The binder covers a patch of β-strands and adjoining loops on its target, a cytosolic fatty-acid binding proteins domain-containing protein. The strands present hydrophobic side chains bordered by lysines and a glutamate, while one loop carries a threonine and a phenylalanine side by side. All structures and binding effects described here are computed, not measured.

The target sequence is: MDGFLGTWKMVSSEGFDQVMIRLGVDYLTRKTGNAIKPVIKIERHPDLPDTFTLQTINTFRSTLVQFKLGEPFLETTVDGRKVKTVITLEKSEHGGSWILRQCQVGDKVADIERRLVGSNEMHVVRSQ

The binder is an antibody Fv, which starts as: VH: QVQLQESGPGLVAPSQSLSITCTVSGFSLTSYEVNWVRQPPGKGLEWLGMIDTDGDTYYNSALKSRLSISKDNSKSQVFLKMNSLHTDDTARYYCARLDVAPFDYWGQGTTLTVSS VL: DIVLTQSPASLSASVGETVTITCRASGNIAKVLAWYQQKQGKSPQLLVYYTNDLADGVPSRFSGSGSGTQYSLKINSLQPDDFGSYYCQHAEGGRSTFGGGTKLEIK

Backbone model:
């Protein structure tokens, strides 16, 4: 989880594939002219053990959820879908990187995979 | 090299209209929203309104009937118009760039005095 | 609409002291809160955004914290250049609101 903690801003998106850059670490990495501008913030809960928060922010609204890895919870997404979600931390089968996987089950199943690329870049792949 | 600069008339009589222009450089008005904020002498900041990347506008509900915000993307200009001015509208007027939630860059502001 | 209430309205402190300014929201703002510094005769400058992220060039002696309705800006080891006014801000639904401000004076 430590590598996923922090504030992330989308800097590119193509279809369901997104690249997000960690904010507050490198002055040069925050310049993103025409990118879609959602922000996510992933933190460890200050008081509860094994508990994390995931916040999604855009210009008009934000959502905040609390979760434990592997434990289902209910959420309303920032776009208004009511879903049952499980978030897991998995190691890539090729031994390269950790995958933070978010599976949302509502009318349809959405699967969001987040992968670290170095210390300051996260690649997001969404399938539905 | 992001820069915002306000220009306006300086002095206006009560009941007249205000027009202030914000000229921006170093970013596109199709990529960032621009907000207007004013500050009366010796007082705090008051948000006036915003124009988003699509040209939709949002206003302070208390002032909405007197405000109009528009822009020209090709000229990199945002316009604030305020009708029916009162002496209470005397303030420094700022434009500021919105980066999702915070205002990361501000103009230096232009002072409007409403006096007969 | 969210109302932000800052306290104290004014504060005097000596160089080297640690000070804390608070901002209370009328409802849950989910950590979407920024802090600005405004020196006399100057434009506001962004210090902190999303509760605890420092803007570029801001010294690490500034820090933000909070959740729900209660938020704070802390200034460690106060320097002469830190005096001025401080404002909190929240954005939601295309609209923004500011706190009433806190004037920090150096003794």
């Amino acid at each position: 989880m430590d590598g996923f903690l922090g504030t992330w801003k989308m800097v590119s998106s193509e279809g369901f594939d997104q690249v997000m850059i960690r904010l507050g670490v490198d002055y040069l990495t925050r310049k993103t002219g025409n990118a879609i501008k959602p922000v996510i913030k992933i933190e460890r809960h200050p008081d509860l053990p094994d508990t994390f928060t995931l916040q999604t922010i855009n210009t008009f609204r934000s959502t905040l959820v609390q979760f434990k890895l592997g434990e289902p919870f209910l959420e309303t997404t920032v776009d208004g879908r009511k879903v049952k979600t499980v978030i897991t931390l998995e190691k890539s089968e090729h031994g390269g990187s950790w995958i933070l996987r978010q599976c949302q089950v509502g009318d349809k199943v959405a699967d969001i995979e987040r992968r670290l690329v170095g210390s300051n870049e996260m690649h997001v792949v969404r399938s539905q | 090299q992001v820069q915002l600069q306000e220009s306006g008339p300086g002095l206006v009589a009560p009941s007249q209209s205000l027009s202030i222009t914000c000229t921006v450089s170093g970013f596109s008005l199709t990529s960032y929203e621009v907000n207007w904020v004013r500050q009366p002498p010796g007082k705090g900041l008051e948000w006036l309104g915003m124009i988003d990347t699509d040209g939709d506008t949002y206003y302070n509900s208390a002032l909405k009937s007197r405000l109009s915000i528009s822009k020209d993307n090709s000229k990199s200009q945002v316009f604030l118009k305020m009708n029916s001015l009162h002496t209470d509208d005397t303030a420094r007027y700022y434009c500021a760039r919105l980066d999702v939630a915070p205002f990361d860059y501000w103009g230096q502001g232009t002072t409007l005095t409403v006096s007969s | 609409d969210i109302v932000l209430t800052q306290s104290p309205a004014s504060l005097s402190a000596s160089v080297g002291e640690t000070v804390t300014i608070t901002c209370r929201a009328s409802g849950n703002i989910a950590k979407v809160l920024a802090w600005y510094q405004q020196k006399q005769g100057k434009s506001p400058q962004l210090l902190v955004y999303y509760t605890n992220d420092l803007a570029d060039g801001v010294p690490s002696r500034f820090s933000g914290s909070g959740s729900g309705t209660q938020y704070s800006l802390k200034i460690n080891s106060l320097q002469p250049d830190d005096f001025g006014s401080y404002y909190c801000q929240h954005a939601e639904g295309g609209r923004s609101t500011f706190g009433g401000g806190t004037k920090l004076e150096i003794k």

Binder residues are called heavy or light and are numbered sequentially along each chain, not by an antibody scheme. At the outset, the light chain lies mainly over the strands, around target Lys41 and Ile57, while the heavy chain reaches the loops at target Asn34, Thr59 and Phe60. Each step starts from the best design so far and is compared with it.

The first step, heavy Tyr32 to Thr in CDR-H1, is a predicted downgrade to binding. The tyrosine only grazes target Lys37, and the variant cannot be placed reliably on the target, so the contacts do not explain the loss. The tyrosine stays.

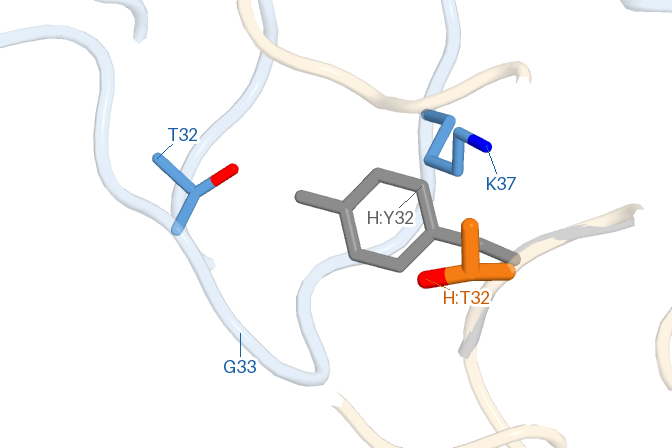
Heavy Tyr32 to Thr is laid onto the earlier pose, with the old side chain gray, the new one orange and target Thr32, Gly33 and Lys37 blue. Throughout, dashed lines are the polar contacts of just the one model drawn; the discussion ignores those that don't recur across predictions.

With heavy Val100 changed to Gly in CDR-H3, the binder is expected to prove inferior. The valine rests against target Val39, Ile57 and Asn58, whereas the glycine variant has no dependable pose. Removing the side chain probably uncovers a hydrophobic patch and loosens the loop, and the change is dropped.

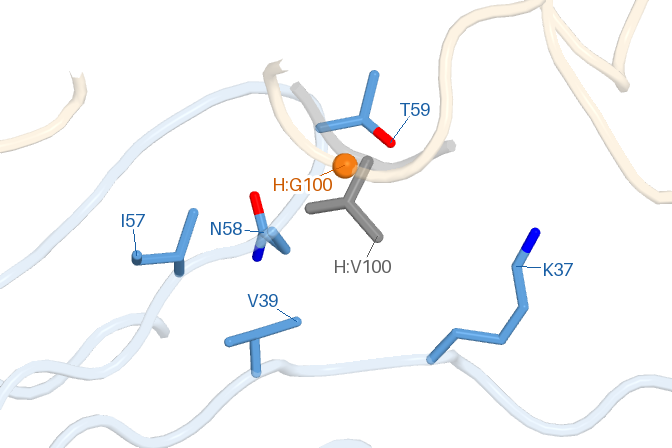
Heavy Val100 to Gly is shown with target Val39, Ile57 and Asn58.

Carrying light Ala30 to Leu and light Lys31 to Asn, both in CDR-L1, the binder is predicted to bind better. The leucine keeps the backbone hydrogen bond to target Gln55 and adds hydrophobic contact with target Leu64. The asparagine gives up a salt bridge to target Glu43 and only brushes target Gln55 and Leu64. The added packing is a plausible cause, although this step cannot separate the changes. Both are carried forward.

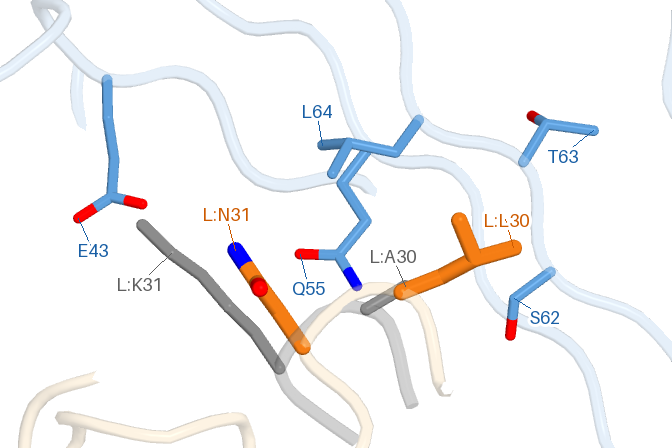
Light Ala30 to Leu and Lys31 to Asn are shown with target Glu43, Gln55 and Leu64.

For light Tyr50 to Arg in CDR-L2, the computed effect on binding is strongly unfavorable. The tyrosine lies across target Thr7, Val39 and Ile57, with a backbone hydrogen bond to target Lys41. The arginine variant yields no trustworthy pose, perhaps because a flexible, charged side chain suits this largely nonpolar surface poorly. The tyrosine is retained.

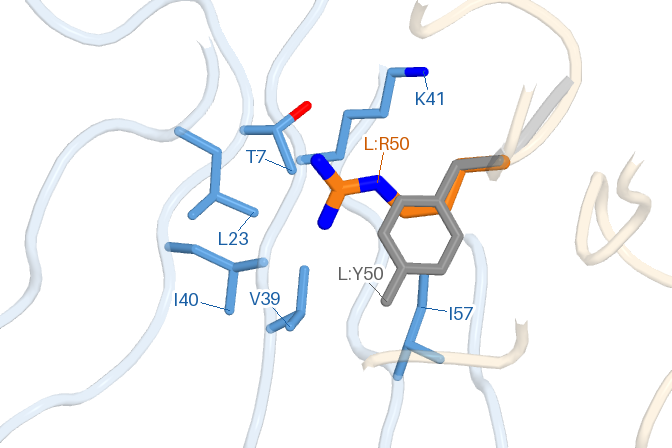
Light Tyr50 to Arg is laid onto the earlier pose beside target Thr7, Val39, Lys41 and Ile57.

Together, heavy Ser31 to His, light Leu30 to Ala and light Asn52 to Tyr amount to a large predicted downgrade. Beforehand, the serine forms hydrogen bonds with target Gly33 and Lys37, the leucine meets target Leu64, and the asparagine bonds to target Lys41 and Glu43. Several contacts are thus at risk, but the variant's placement is uncertain and no single change can be blamed. None is kept.

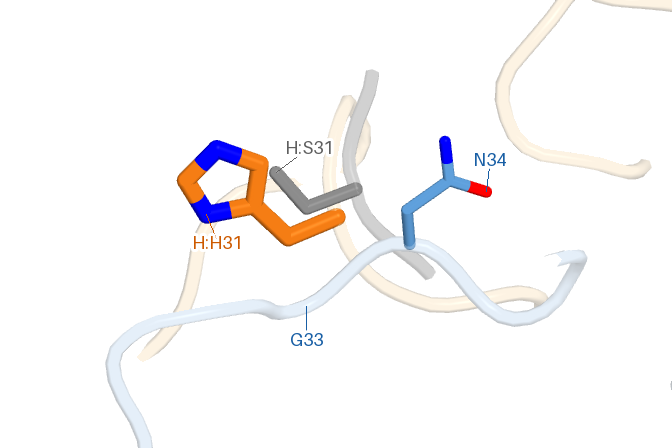
Heavy Ser31 to His is shown with target Gly33 and Asn34.

With heavy Glu33 changed to Phe in CDR-H1, the binder is expected to prove far superior. The glutamate makes a salt bridge to target Lys37 and a hydrogen bond to target Thr59; the ring instead nestles against target Ile36, Thr59 and Phe60. Nearby, heavy Met50 and the backbone of heavy Val100 gain contacts with target Thr59. This site appears to reward burial of nonpolar surface over polar pairing, which carries a cost in shedding water. The phenylalanine is adopted.

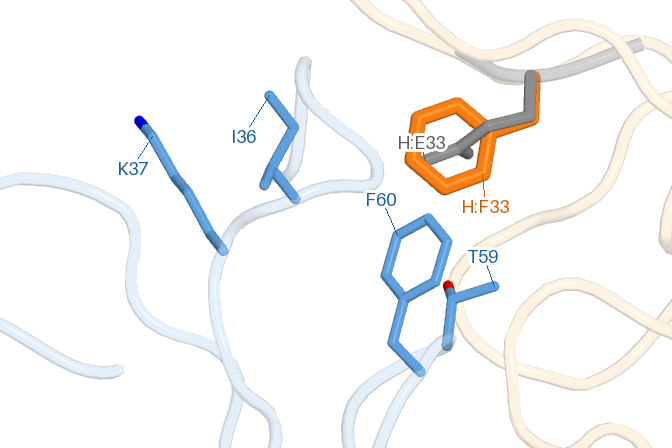
Heavy Glu33 to Phe is shown with target Ile36, Lys37, Thr59 and Phe60.

Carrying heavy Ser31 to Asp, heavy Pro102 to Ile and light Leu30 to Thr, the binder is modelled as binding better. The aspartate preserves a backbone hydrogen bond with target Ala35 and adds packing on target Asn34. The threonine maintains the leucine's contacts with target Gln55 and Leu64. Heavy position 102 makes no steady contact in either form, though replacing proline may reshape CDR-H3, where a backbone bond to target Thr59 passes from heavy Val100 to heavy Ala101. Credit cannot be apportioned, and all three changes go forward.

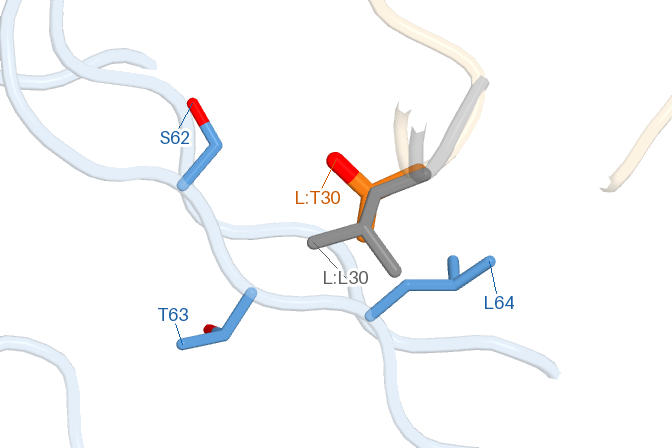
Light Leu30 to Thr is shown with target Ser62, Thr63 and Leu64.

The joint effect of heavy Tyr32 to Ile, light Tyr50 to Ile and light Gly93 to Asn is predicted to be unfavorable. Heavy Tyr32 by now lies along target Gly33, Asn34 and Ala35 and bonds to the backbone of the first, while isoleucine scarcely reaches the last. Light Ile50 contacts target Lys41 and Ile57 but loses target Thr7 and Val39. Light Asn93 retains the backbone bond with target Phe60. Lost aromatic coverage is the likeliest explanation, and the set is discarded.

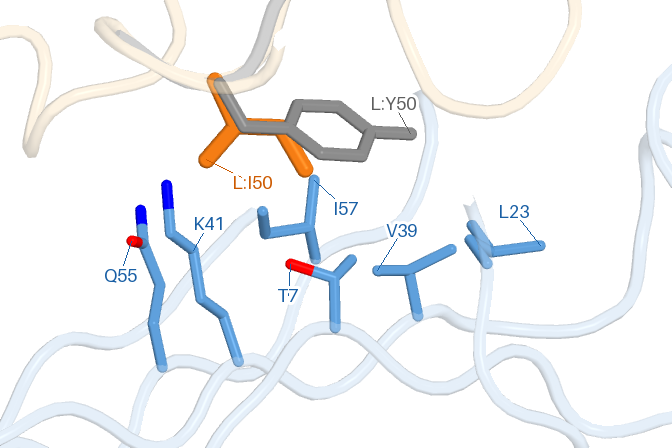
Light Tyr50 to Ile is shown with target Thr7, Val39, Lys41 and Ile57.

Light Asn31 to Lys can be thought of as neutral for predicted binding. Where the asparagine makes only glancing contact, the lysine restores the salt bridge to target Glu43 and leans on target Leu64. An exposed ion pair may be worth little here, which suggests that the earlier CDR-L1 gain comes from light position 30. The asparagine remains.

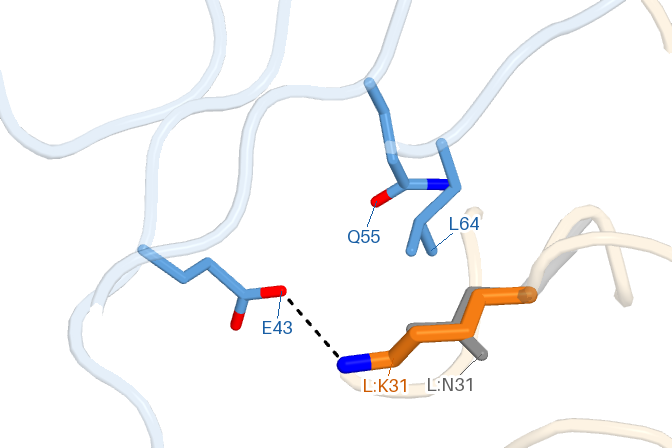
Light Asn31 to Lys is shown with target Glu43, Gln55 and Leu64.

With heavy Thr30 to Leu and light Tyr50 to His installed, the binder is expected to be weaker. The leucine loses the threonine's marginal contact with target Ile36. The histidine holds target Ile57 and the backbone bond to target Lys41 but, like isoleucine, lets go of target Thr7 and Val39. A smaller ring may not span this surface, although its effect is not isolated. Neither change is kept.

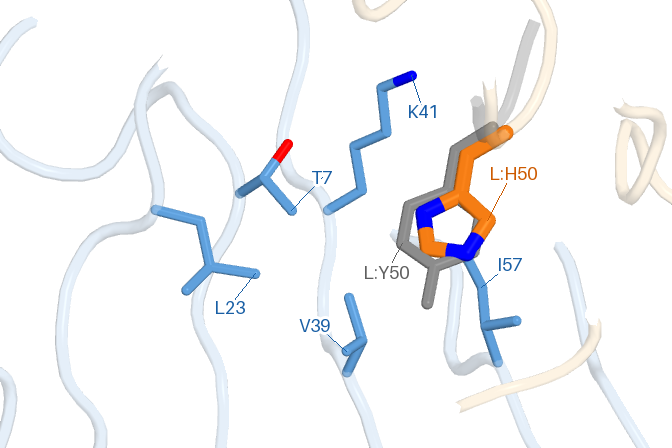
Light Tyr50 to His is shown with target Thr7, Val39, Lys41 and Ile57.

Carrying light Val32 to Phe in CDR-L1, the binder is predicted to bind far worse. Both side chains contact target Ile57, but with the ring present light Thr30 loses its packing on target Leu64. Crowding is a reasonable inference, though the contacts alone do not account for so large a loss. The valine stays.

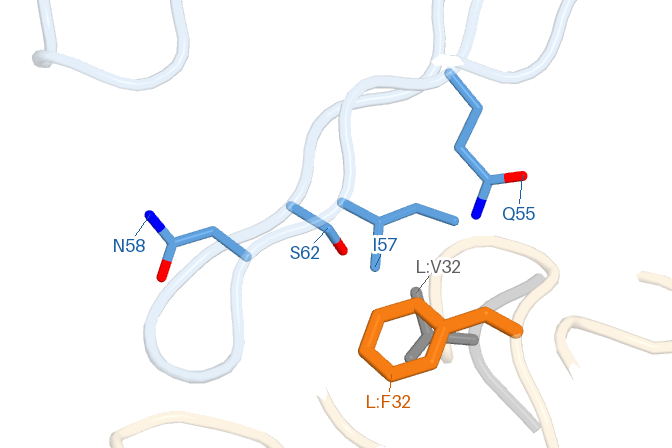
Light Val32 to Phe is shown with target Gln55, Ile57, Asn58 and Ser62.

The computed effect of light Gly94 to Ser, in CDR-L3, is unfavorable. The glycine's backbone hydrogen bond with target Thr59 disappears, and the serine settles against target Phe60, while heavy Met50 and Tyr58 lose that ring. Heavy Leu98 also parts from target Thr59. Even a small side chain seems to disturb the seating of this target loop, so the glycine is retained.

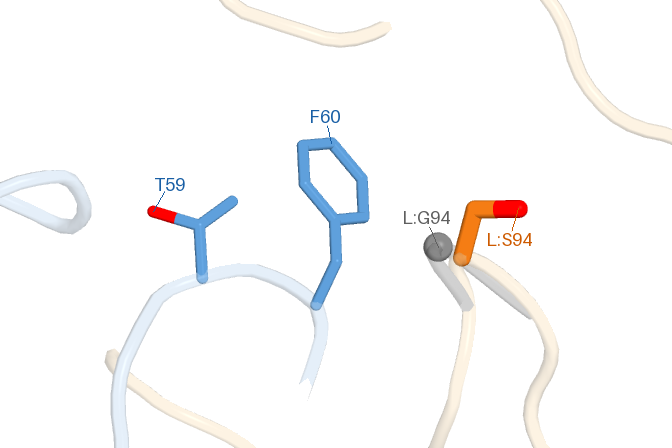
Light Gly94 to Ser is shown with target Thr59 and Phe60.

Heavy Leu98 to Val, in CDR-H3, is a neutral change for modelled binding. The leucine presses on target Thr59, whereas the shorter valine only skims it and target Ala35. Heavy Met50 picks up contact with that threonine, which may compensate. The best design so far is unchanged.

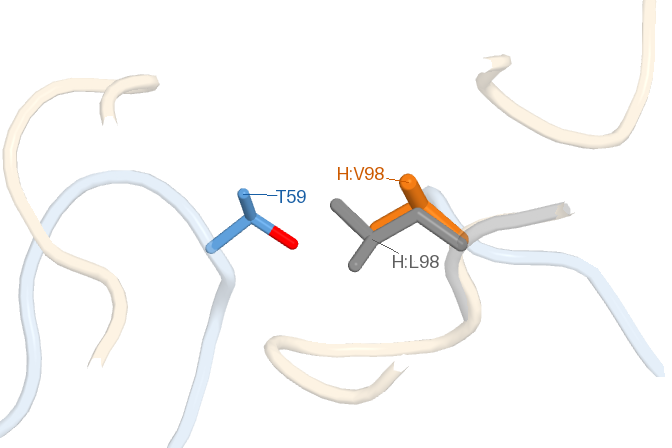
Heavy Leu98 to Val is shown with target Thr59.

With heavy Asp31 to Ser, light Asn31 to Phe and light Ala91 to Glu, the binder is expected to prove inferior. The phenylalanine firms up faint contacts with target Gln55 and Leu64, as the glutamate does with target Thr59. However, the serine loses target Asn34, heavy Leu98 and Ala101 lose target Thr59, and light Val32 loses target Ile57. The new contacts apparently fail to repay these losses, and the combination is set aside.

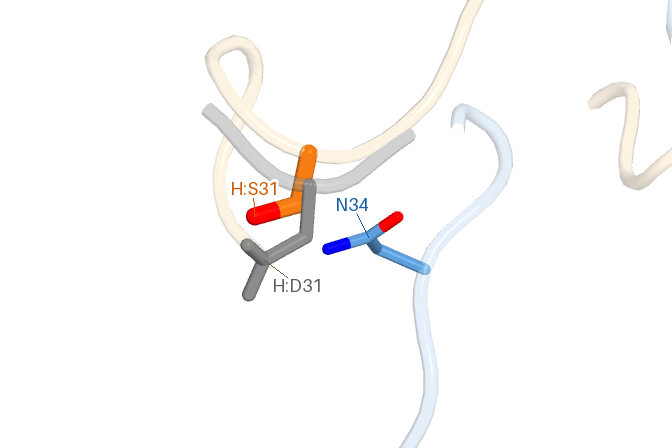
Heavy Asp31 to Ser is shown with target Asn34.

Carrying heavy Tyr58 to Lys in CDR-H2 and light Tyr49 to Arg in the framework, the binder is predicted to bind far worse. The lysine abandons the tyrosine's packing on target Phe60 and finds no steady partner. The arginine engages target Leu23 more fully than its predecessor, but CDR-H1 loses packing on target Asn34 and Ala35. The missing aromatic contact may matter, though either change could contribute. Both are dropped.

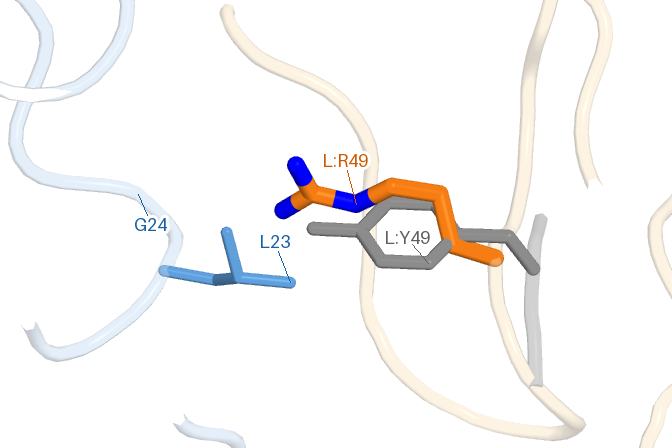
Light Tyr49 to Arg is shown with target Leu23 and Gly24.

For light Gly94 to Thr, the predicted effect is unfavorable. Like serine, threonine trades the backbone bond with target Thr59 for contact with target Phe60, which heavy Met50 and Tyr58 again lose. Heavy Thr53 also leaves target Ile36. The repeated pattern suggests that this position needs glycine's small size or backbone freedom, and the glycine stays.

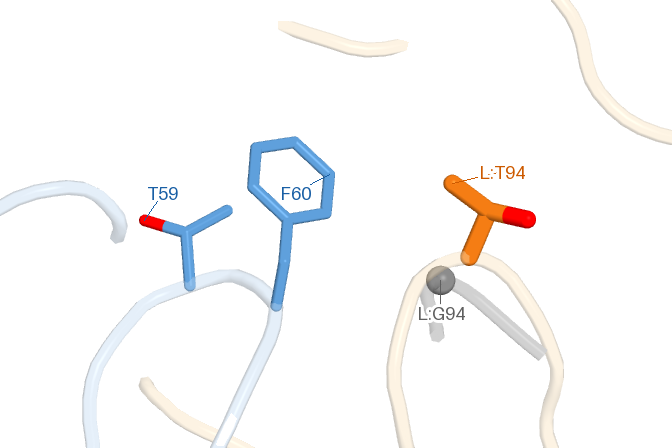
Light Gly94 to Thr is shown with target Thr59 and Phe60.

The best design overall is that of the seventh step, which differs from the start by heavy Ser31 to Asp, Glu33 to Phe and Pro102 to Ile, and by light Ala30 to Thr and Lys31 to Asn. It is predicted to bind far better than the starting design, and its interface is modelled with confidence.

Its sequence is: VH: QVQLQESGPGLVAPSQSLSITCTVSGFSLTDYFVNWVRQPPGKGLEWLGMIDTDGDTYYNSALKSRLSISKDNSKSQVFLKMNSLHTDDTARYYCARLDVAIFDYWGQGTTLTVSS VL: DIVLTQSPASLSASVGETVTITCRASGNITNVLAWYQQKQGKSPQLLVYYTNDLADGVPSRFSGSGSGTQYSLKINSLQPDDFGSYYCQHAEGGRSTFGGGTKLEIK

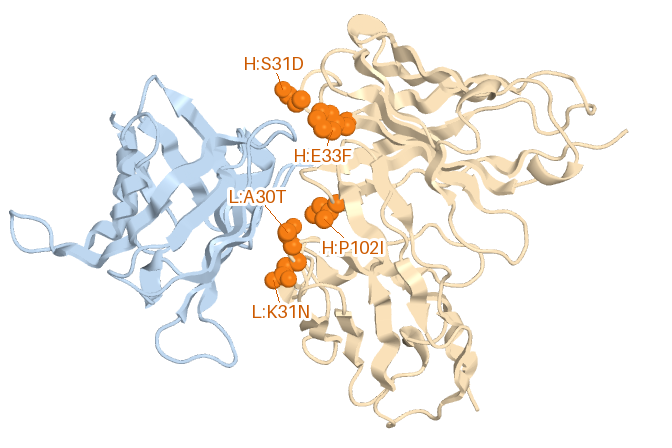
The final complex is shown with the target pale blue, the binder pale orange and the side chains that differ from the start as orange spheres.

The predictions favor a nonpolar enclosure around target Thr59 and Phe60. Phenylalanine at heavy 33 gives the clearest single gain, and it works alongside heavy Met50, heavy Tyr58 and either leucine or valine at heavy 98. Glycine at light 94 lets CDR-L3 pair with the backbone of the same target loop. Over target Val39 and Ile57, the preferred residues are a broad tyrosine at light 50 and compact valines at heavy 100 and light 32. At the edges, the favored designs have tyrosine at heavy 32 along the target's Gly33 to Ala35 loop, and leucine or threonine at light 30 to reach target Leu64.

Polar contacts persist from heavy Asp99 to target Lys9 and from light Asn52 and Asp53 to target Lys41, though none is tested alone, and a further salt bridge to target Glu43 brings no predicted benefit. The predictions argue against shrinking the tyrosines at heavy 32 and light 50, removing the side chain at heavy 100, putting charge where aromatic rings meet nonpolar surface, and adding bulk at light 32 or light 94.